# Reading a Helical Interface: A Minibinder Against a DUF3489 Protein

The target is a DUF3489 domain-containing protein from Rhodobacterales; the sequence shown may be one domain of it.

Target sequence: MSDKPKTETQTSKAKTSMKSRRVSRSEQLRKLLRRKSGATCAELQEKFGWQPHTARAAISGLRKAGECIERSAGEGGTVYRITERPANA

Starting binder, a minibinder of 94 residues: SRMLLLRKFKRVLRKAKRELKKIIKALDPKYRGYFQFLINVIDEYILYPEDVDSSIFDFLKLIRKRVGKYAPSRFRKTMKKILKELMSLAKELN

Predicted starting complex, target first:
Amino acid sequence: MSDKPKTETQTSKAKTSMKSRRVSRSEQLRKLLRRKSGATCAELQEKFGWQPHTARAAISGLRKAGECIERSAGEGGTVYRITERPANA
Amino acid sequence: SRMLLLRKFKRVLRKAKRELKKIIKALDPKYRGYFQFLINVIDEYILYPEDVDSSIFDFLKLIRKRVGKYAPSRFRKTMKKILKELMSLAKELN
């Protein structure tokens, strides 16, 4: 469904040769955005080597996967942070 | 005003999204991810059009390139018109 950065590619390899495994890009992204400080698109581009539209696509993918993403103003531009969804009332 | 310009920008982005969805339905399945990626980026711009910056221009060029390379040719004229309008609005916003 999404373009390139998918996490499902690791499943079969992990079973046959157990060494320390790289955390998937999707898991790395979620970990970064779950921090209290969140991240800007520029920070995502720098940390992951992404072009700007790739960072936007990744944020869109998290929204479609059900993550609640908040935005706030920061010195380097909009800061994105994954938040816990309020209980549905 | 800038608010009206952003509203028009969103409207044309939605038009681009609709056209890309038509392309996906007509597309060789192995290329669908390339176009879903474009839709994902568009969705973020629609949600927060005030975040548009100069990187939009490279993205619009990417849409044109992927439509020209992978989409059936019947979509090319309509997409070119939409992209020309988006380019013009993006220039006014930046």
């Amino acid at each position: 469904m999404s373009d390139k950065p998918k996490t499902e590619t690791q499943t079969s390899k992990a079973k046959t040769s157990m060494k320390s495994r790289r955390v998937s890009r999707s898991e790395q992204l979620r970990k970064l955005l779950r921090r209290k400080s969140g991240a800007t698109c520029a920070e995502l581009q720098e940390k992951f080597g992404w072009q700007p539209h790739t960072a936007r696509a990744a944020i869109s993918g998290l929204r479609k996967a059900g993550e609640c993403i908040e935005r706030s103003a920061g010195e380097g531009g909009t800061v994105y942070r994954i938040t816990e969804r309020p209980a549905n009332a | 005003s800038r608010m009206l310009l952003l509203r028009k920008f969103k409207r044309v982005l939605r038009k681009a999204k609709r056209e890309l969805k038509k392309i996906i339905k007509a597309l060789d399945p192995k290329y669908r991810g390339y176009f879903q990626f474009l839709i994902n980026v568009i969705d973020e711009y629609i949600l927060y059009p005030e975040d548009v910056d100069s990187s939009i221009f490279d993205f619009l060029k990417l849409i044109r390139k992927r439509v020209g390379k992978y989409a059936p040719s019947r979509f090319r004229k309509t997409m070119k018109k939409i992209l020309k309008e988006l380019m013009s609005l993006a220039k006014e916003l930046n």

Every structure and every outcome below is a computational prediction; nothing here was measured in an assay.

## The loop after helix 2

The first mutant carries Y to D at position 48. In the starting design, the binder's Y48 sits in the loop that follows helix 2, where its aromatic ring packs on two target arginines, R63 and R71. The mutation swaps a large, partly greasy side chain for a small, negatively charged one.

Variant Y to D at position 48, scored against the target: a large predicted loss in affinity. The model doesn't settle on a reliable placement for this complex, so no new contacts can be read from it. A likely reason is the loss of the ring's broad surface over the arginines, which a short acid can't replace. The starting design remains the best design so far.

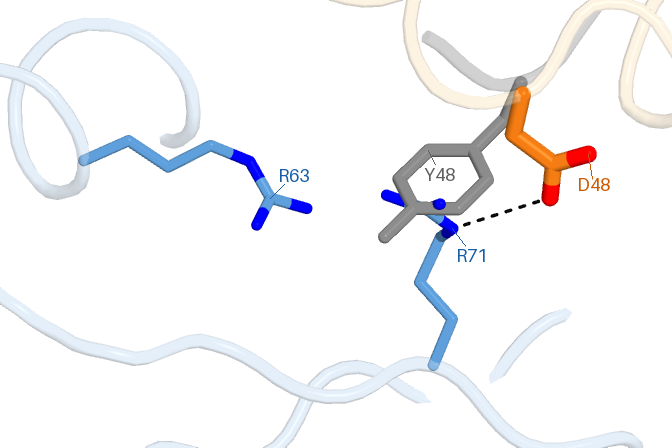
Close-up of Y to D at position 48, with the old side chain in gray, the new one in orange, and target residues R63 and R71 in blue. Throughout, dashed lines are the polar contacts of just the one model drawn; some don't hold up in repeat predictions, and the text doesn't count them.

## Helix 2 opposite S60 and K64

The next mutant, again built on the starting design, has N to H at position 40. The binder's N40 lies in helix 2. It packs on the target's A57 and hydrogen-bonds to K64, while its backbone hydrogen-bonds to S60.

With N to H at position 40, the binder may well bind the target less avidly, by a plain margin. Once more the modelled placement is too uncertain for contacts to be trusted. Histidine is bulkier than asparagine and brings no dependable negative charge to offer the lysine, which may be why it suits this spot poorly. The mutation is dropped.

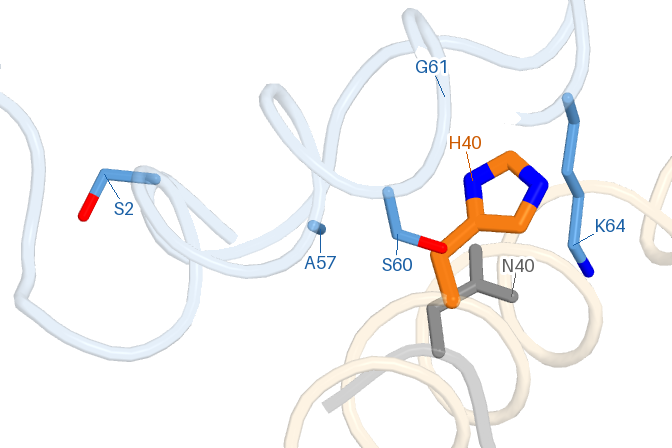
Close-up of N to H at position 40, with target residues S2, A57, S60, G61 and K64.

The same position is now changed differently: N to D at position 40. The starting point is the same asparagine, with its packing on A57, its backbone hydrogen bond to S60 and its side-chain hydrogen bond to K64.

In the N to D variant at position 40, recognition of the target is predicted to be improved over the running best, again by a plain margin. The packing on A57 and the backbone bond to S60 both stay, and the hydrogen bond to K64 becomes a salt bridge. Nearby, the binder's D43 now packs on K64 as well. The likely reason is simple: aspartate is close to asparagine in size but carries a negative charge, which suits a lysine. One less welcome change is that the binder's R66 comes close to the target's K6, placing two positive charges near each other. This mutant becomes the best design so far, and D40 is carried forward.

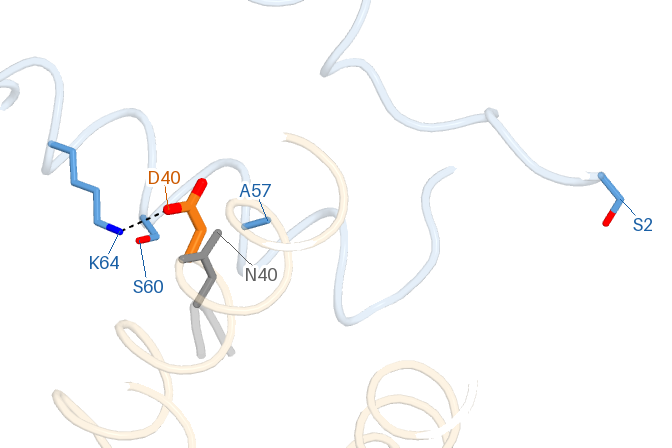
Close-up of N to D at position 40, with target residues S2, A57, S60 and K64.

## The loop and the far side of the binder

Y to D at position 48 now returns, this time alongside D40. In this background the binder's Y48 packs on the target's R71.

For Y to D at position 48, binding to the target is predicted to be much lower. Here the complex can be read, and it is instructive. D48 still packs on R71 and even forms a salt bridge with it. Around it, however, the loop's contacts are rearranged: D51 trades its backbone hydrogen bond to R56 for a salt bridge, D53 loses its own salt bridge with R56, and D43 no longer packs on K64. The inference is that a new charge pair doesn't repay the loss of the aromatic ring. The design with D40 and Y48 stays the best so far.

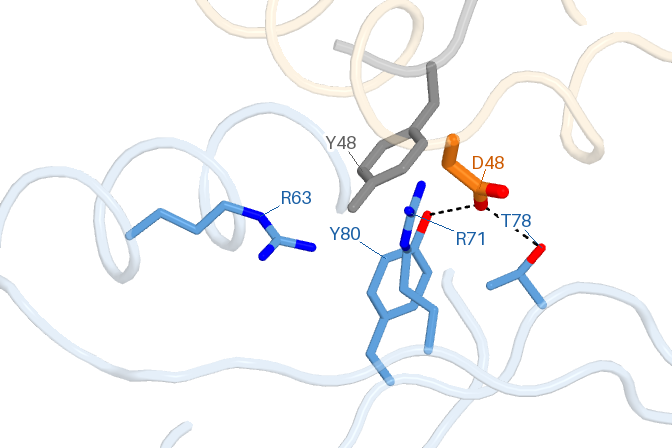
Close-up of Y to D at position 48, with target residues R63, R71, T78 and Y80.

Next comes E to Q at position 92. The binder's E92 lies in helix 4 and has no steady contact with the target. The mutation removes a negative charge and leaves the size almost unchanged.

Change: E to Q at position 92. Predicted effect on the binder's hold on the target: neither tighter nor looser. Q92 makes no steady contact either. The closeness of R66 to the target's K6 disappears, yet no benefit is predicted from that. A residue that doesn't touch the target can plausibly change without much consequence. The mutation isn't carried forward.

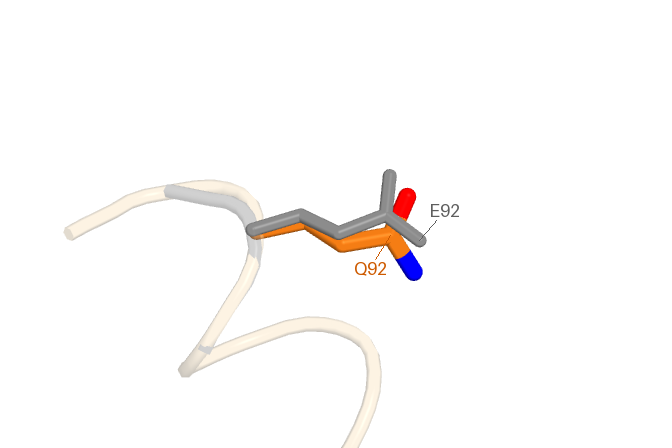
Close-up of E to Q at position 92, where no target residue is close enough to be drawn.

The following mutant has D to S at position 51, back in the loop. The binder's D51 makes a salt bridge with the target's R71, and its backbone hydrogen-bonds to R56.

In silico, D to S at position 51 should not alter affinity for the target. The backbone bond to R56 survives, and S51 adds another hydrogen bond to the same arginine. The salt bridge to R71 isn't lost to the interface, because the neighbouring E50 now makes it. That handover between two acids may explain why so little changes. The best design so far keeps D51.

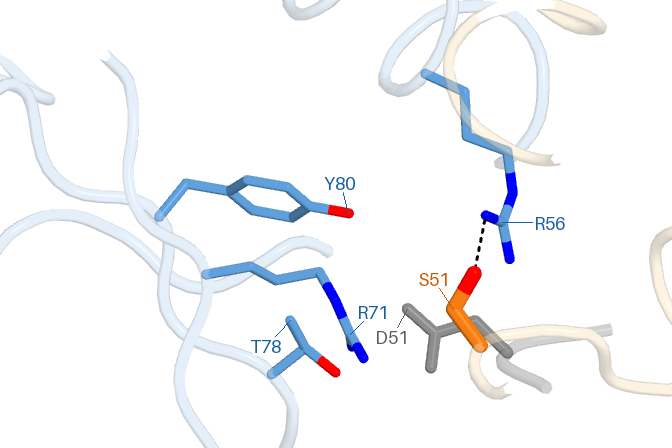
Close-up of D to S at position 51, with target residues R56, R71, T78 and Y80.

## The middle of helix 2

Y to R at position 45 comes next. The binder's Y45 packs on the target's R56 and hydrogen-bonds to it, so one side chain offers both an aromatic surface and a polar group.

Variant Y to R at position 45, scored against the target: a large predicted loss in affinity. The model gives no dependable arrangement for R45, so its contacts stay unknown. Still, the chemistry suggests a reason: the mutation removes the aromatic ring and sets one positive charge in a region where the target already presents another. Y45 is kept.

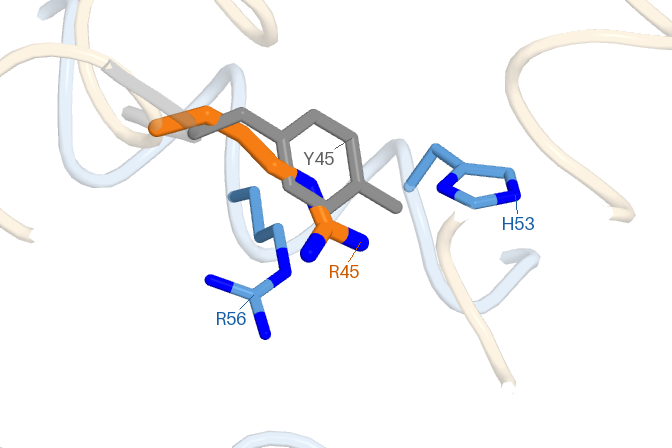
Close-up of Y to R at position 45, with target residues H53 and R56.

Four residues earlier on the helix, the mutation is V to I at position 41. The binder's V41 packs on the target's H53, R56 and A57.

With V to I at position 41, the binder may well bind the target less avidly, a plain loss. I41 keeps its packing on H53 and A57 but loses R56, while Y48 picks up packing on R63. Isoleucine is only slightly larger than valine, so one possible reading is that this surface has little room for extra bulk. V41 stays.

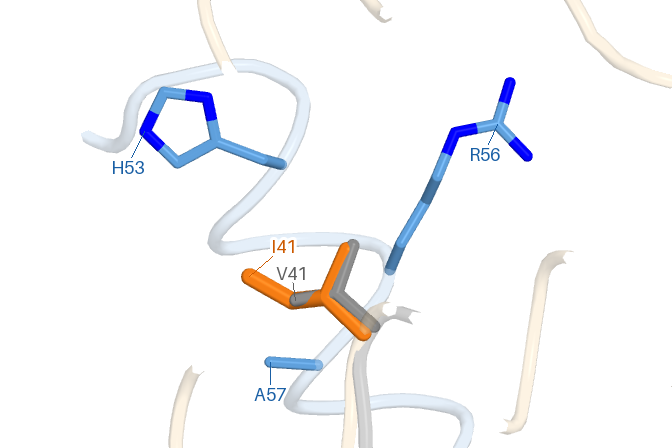
Close-up of V to I at position 41, with target residues H53, R56 and A57.

The next mutant has I to A at position 39. The binder's I39, also in helix 2, makes only slight contact with the target's K64.

In the I to A variant at position 39, recognition of the target is predicted to be plainly poorer than in the running best. A39 makes no steady contact at all. Losing such a marginal touch hardly accounts for the result, and the contacts offer no better explanation. The best design so far is unchanged.

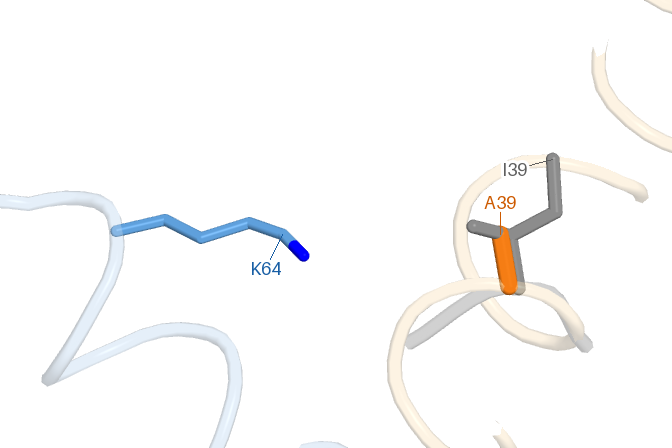
Close-up of I to A at position 39, with target residue K64.

## Helix 3 and the two ends of helix 2

In helix 3, the mutation is K to R at position 69. The binder's K69 has no steady contact with the target, and the change preserves its positive charge.

For K to R at position 69, binding to the target is predicted to be steady. R69 also makes no steady contact. A like-for-like change in charge, away from the contacts, gives little reason to expect more. K69 is retained.

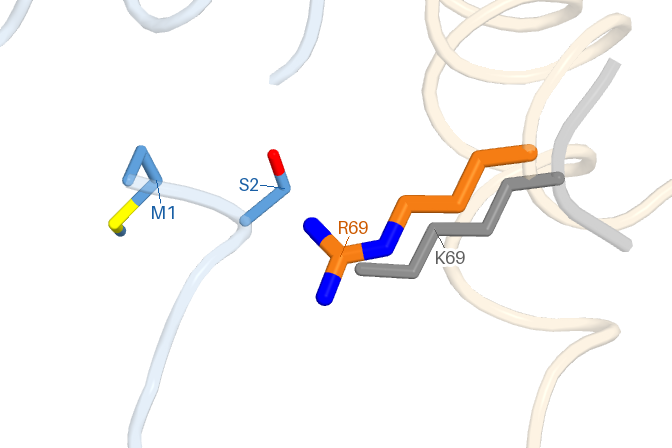
Close-up of K to R at position 69, with target residues M1 and S2.

At the end of helix 2, the mutation is L to I at position 47. The binder's L47 packs on the target's R63.

Change: L to I at position 47. Predicted effect on the binder's hold on the target: much looser. Yet I47 still packs on R63, so the listed contacts don't explain the size of the loss. Leucine and isoleucine are equally large and equally greasy; what differs is where the side chain branches, so shape may matter here. L47 stays.

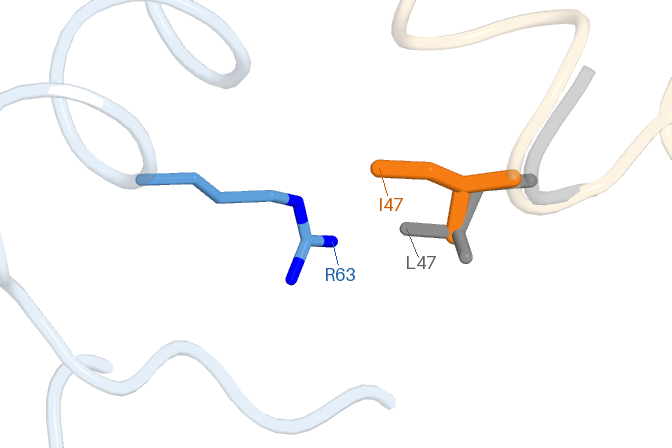
Close-up of L to I at position 47, with target residue R63.

Towards the other end of the helix, the mutation is Y to K at position 34. The binder's Y34 only brushes the target's D3 and K4.

In silico, Y to K at position 34 should not alter affinity for the target. K34 has no steady contact, and the backbone hydrogen bond from D51 to R56 is missing from this model too. Since the tyrosine contributed so little contact, its replacement may simply have little to disturb. Y34 is kept.

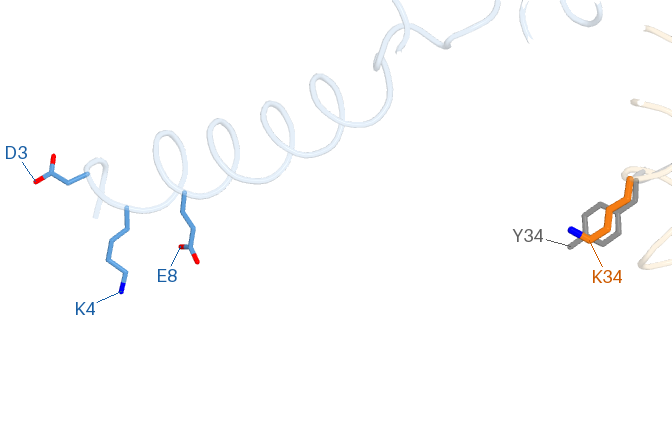
Close-up of Y to K at position 34, with target residues D3, K4 and E8.

Position 47 comes up again, now with L to F. The residue being replaced is the same leucine, packed on the target's R63.

Variant L to F at position 47, scored against the target: a large predicted loss in affinity. The placement of the complex is uncertain, so F47's contacts can't be described. Phenylalanine is larger and aromatic, and it may be too bulky for the space that leucine fills. L47 remains.

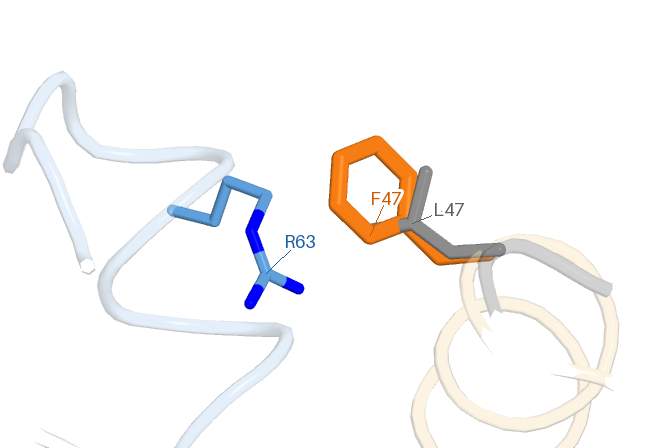
Close-up of L to F at position 47, with target residue R63.

## Along the target from H53 to K64

The next mutant has F to E at position 37. In the best design so far, the binder's F37 in helix 2 packs on four target residues: K6, H53, T54 and A57. The mutation replaces a greasy aromatic ring with a flexible, negatively charged side chain.

With F to E at position 37, the binder may well bind the target much more avidly. The contacts alone wouldn't suggest it. E37 touches H53, T54 and A57 only lightly; E44 no longer packs on R56, D51 loses its backbone hydrogen bond to R56, and F59 stops packing on H53. A negative charge may suit a neighbourhood that includes K6, but no salt bridge appears, so the gain remains largely unexplained. This mutant becomes the best design so far, carrying both D40 and E37.

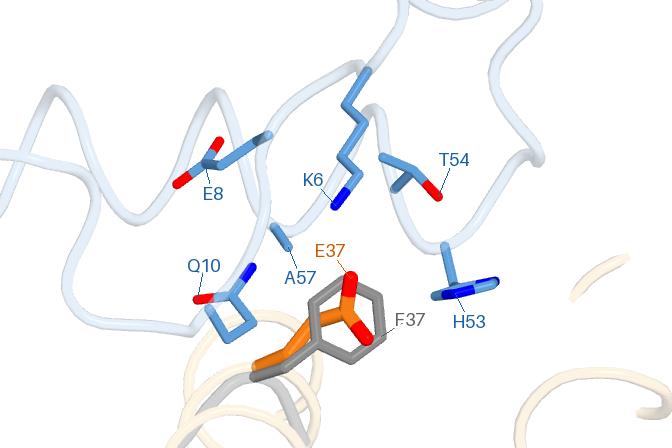
Close-up of F to E at position 37, with target residues K6, E8, Q10, H53, T54 and A57.

On this new background, position 47 changes from L to V. L47 again packs on the target's R63.

In the L to V variant at position 47, recognition of the target is predicted to be far poorer than in the running best. V47 makes no steady contact with the target, and S55 stops packing on P52. Valine is smaller than leucine and probably falls short of R63. L47 is kept.

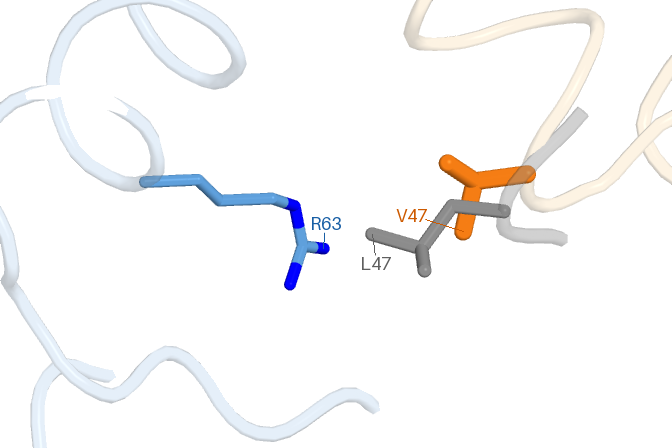
Close-up of L to V at position 47, with target residue R63.

In helix 3, the mutation is F to Q at position 59. The binder's F59 now makes only light contact with the target's H53.

For F to Q at position 59, binding to the target is predicted to be much lower. Q59 actually packs on H53 more firmly than the phenylalanine did, but V41 loses its packing on R56 and S55 loses P52. The loss of a large hydrophobic ring may matter more than the direct contact shows. F59 stays.

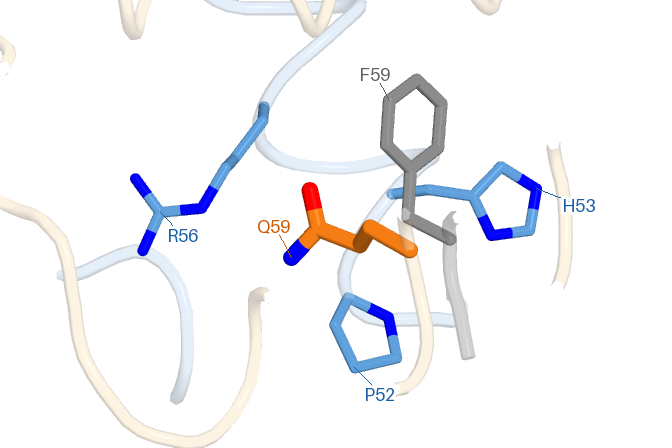
Close-up of F to Q at position 59, with target residues P52, H53 and R56.

Position 37 is changed once more, from E to D. E37 lightly touches the target's H53, T54 and A57, and aspartate keeps the charge on a shorter side chain.

Change: E to D at position 37. Predicted effect on the binder's hold on the target: much looser. D37 makes light contact with P5, K6 and A57 instead, and F59 packs on H53 again. Negative charge alone, then, can't account for the advantage of E37; the longer side chain may be needed too. E37 is kept.

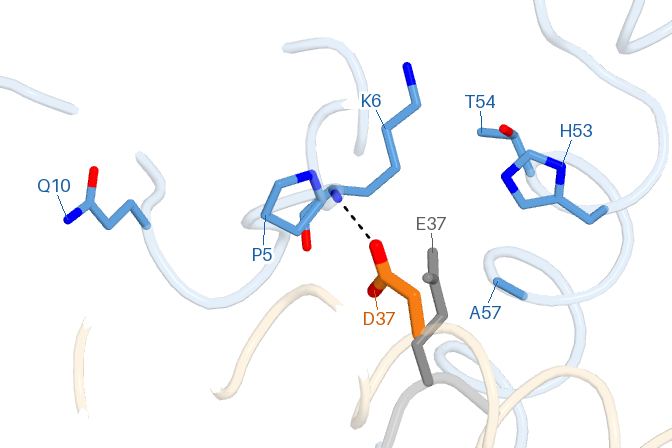
Close-up of E to D at position 37, with target residues P5, K6, Q10, H53, T54 and A57.

Finally for this stretch, position 40 goes from D to N. D40 packs on the target's A57, forms a salt bridge with K64 and hydrogen-bonds to S60 through its backbone.

In silico, D to N at position 40 should lower affinity for the target, by a plain margin. N40 packs on A57 and S60 and keeps the backbone bond, but the salt bridge falls back to a hydrogen bond. This mirrors the earlier gain from N to D and supports the same inference: K64 favors a full negative charge. D40 stays.

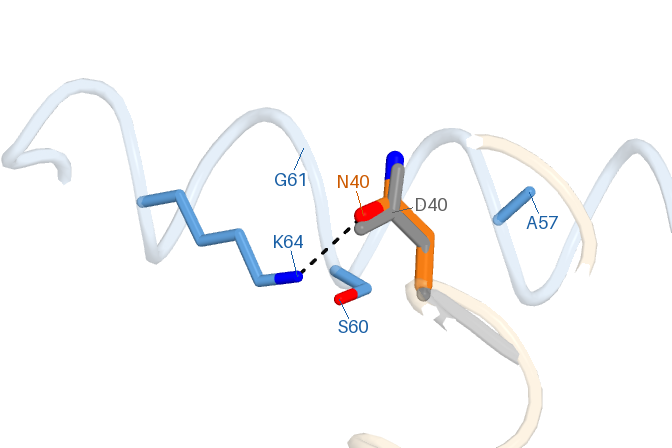
Close-up of D to N at position 40, with target residues A57, S60, G61 and K64.

## The final complex

The overall best is the design with two mutations, N to D at position 40 and F to E at position 37. It is predicted to bind far better than the starting design.

Final binder sequence: SRMLLLRKFKRVLRKAKRELKKIIKALDPKYRGYFQELIDVIDEYILYPEDVDSSIFDFLKLIRKRVGKYAPSRFRKTMKKILKELMSLAKELN

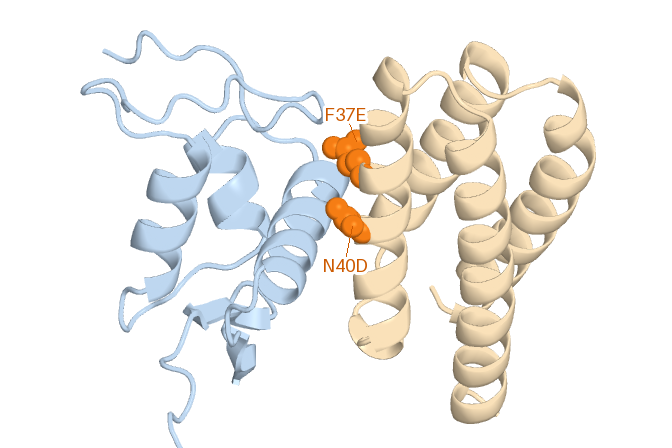
The whole final complex, with the target in pale blue, the binder in pale orange, and the side chains that differ from the start as orange spheres.

## What this target wants from a binder

The target presents a strongly basic face, with R56, R63, K64 and R71 at its center. The predictions favor a binder that meets it with well-placed acids and a few precisely shaped hydrophobic or aromatic side chains.

Position 40 wants aspartate, whose charge pairs with K64; asparagine is predicted to be weaker in both backgrounds, and histidine falls below asparagine. Position 37 favors glutamate over both phenylalanine and aspartate, though the contacts don't fully say why.

Position 47 wants leucine: isoleucine, valine and phenylalanine all bring large predicted losses. Positions 45 and 48 favor tyrosine against the arginines, and a salt bridge doesn't rescue aspartate at 48. Valine at 41 and phenylalanine at 59 are also worth keeping, as is isoleucine at 39, where the reason is unclear.

D43, E44 and D53 form salt bridges with K64, R63 and R56 in the final model. They were never varied, so their importance is inferred from contacts alone. Position 51 tolerates serine, perhaps because E50 can take over the bond to R71, and single changes at 34, 69 and 92 make little predicted difference.

What to avoid is adding positive charge opposite R56, trading aromatic surface for charge at 48, or treating similar hydrophobic residues as interchangeable. Counting contacts is not enough either: the large predicted gain at position 37 comes with fewer of them.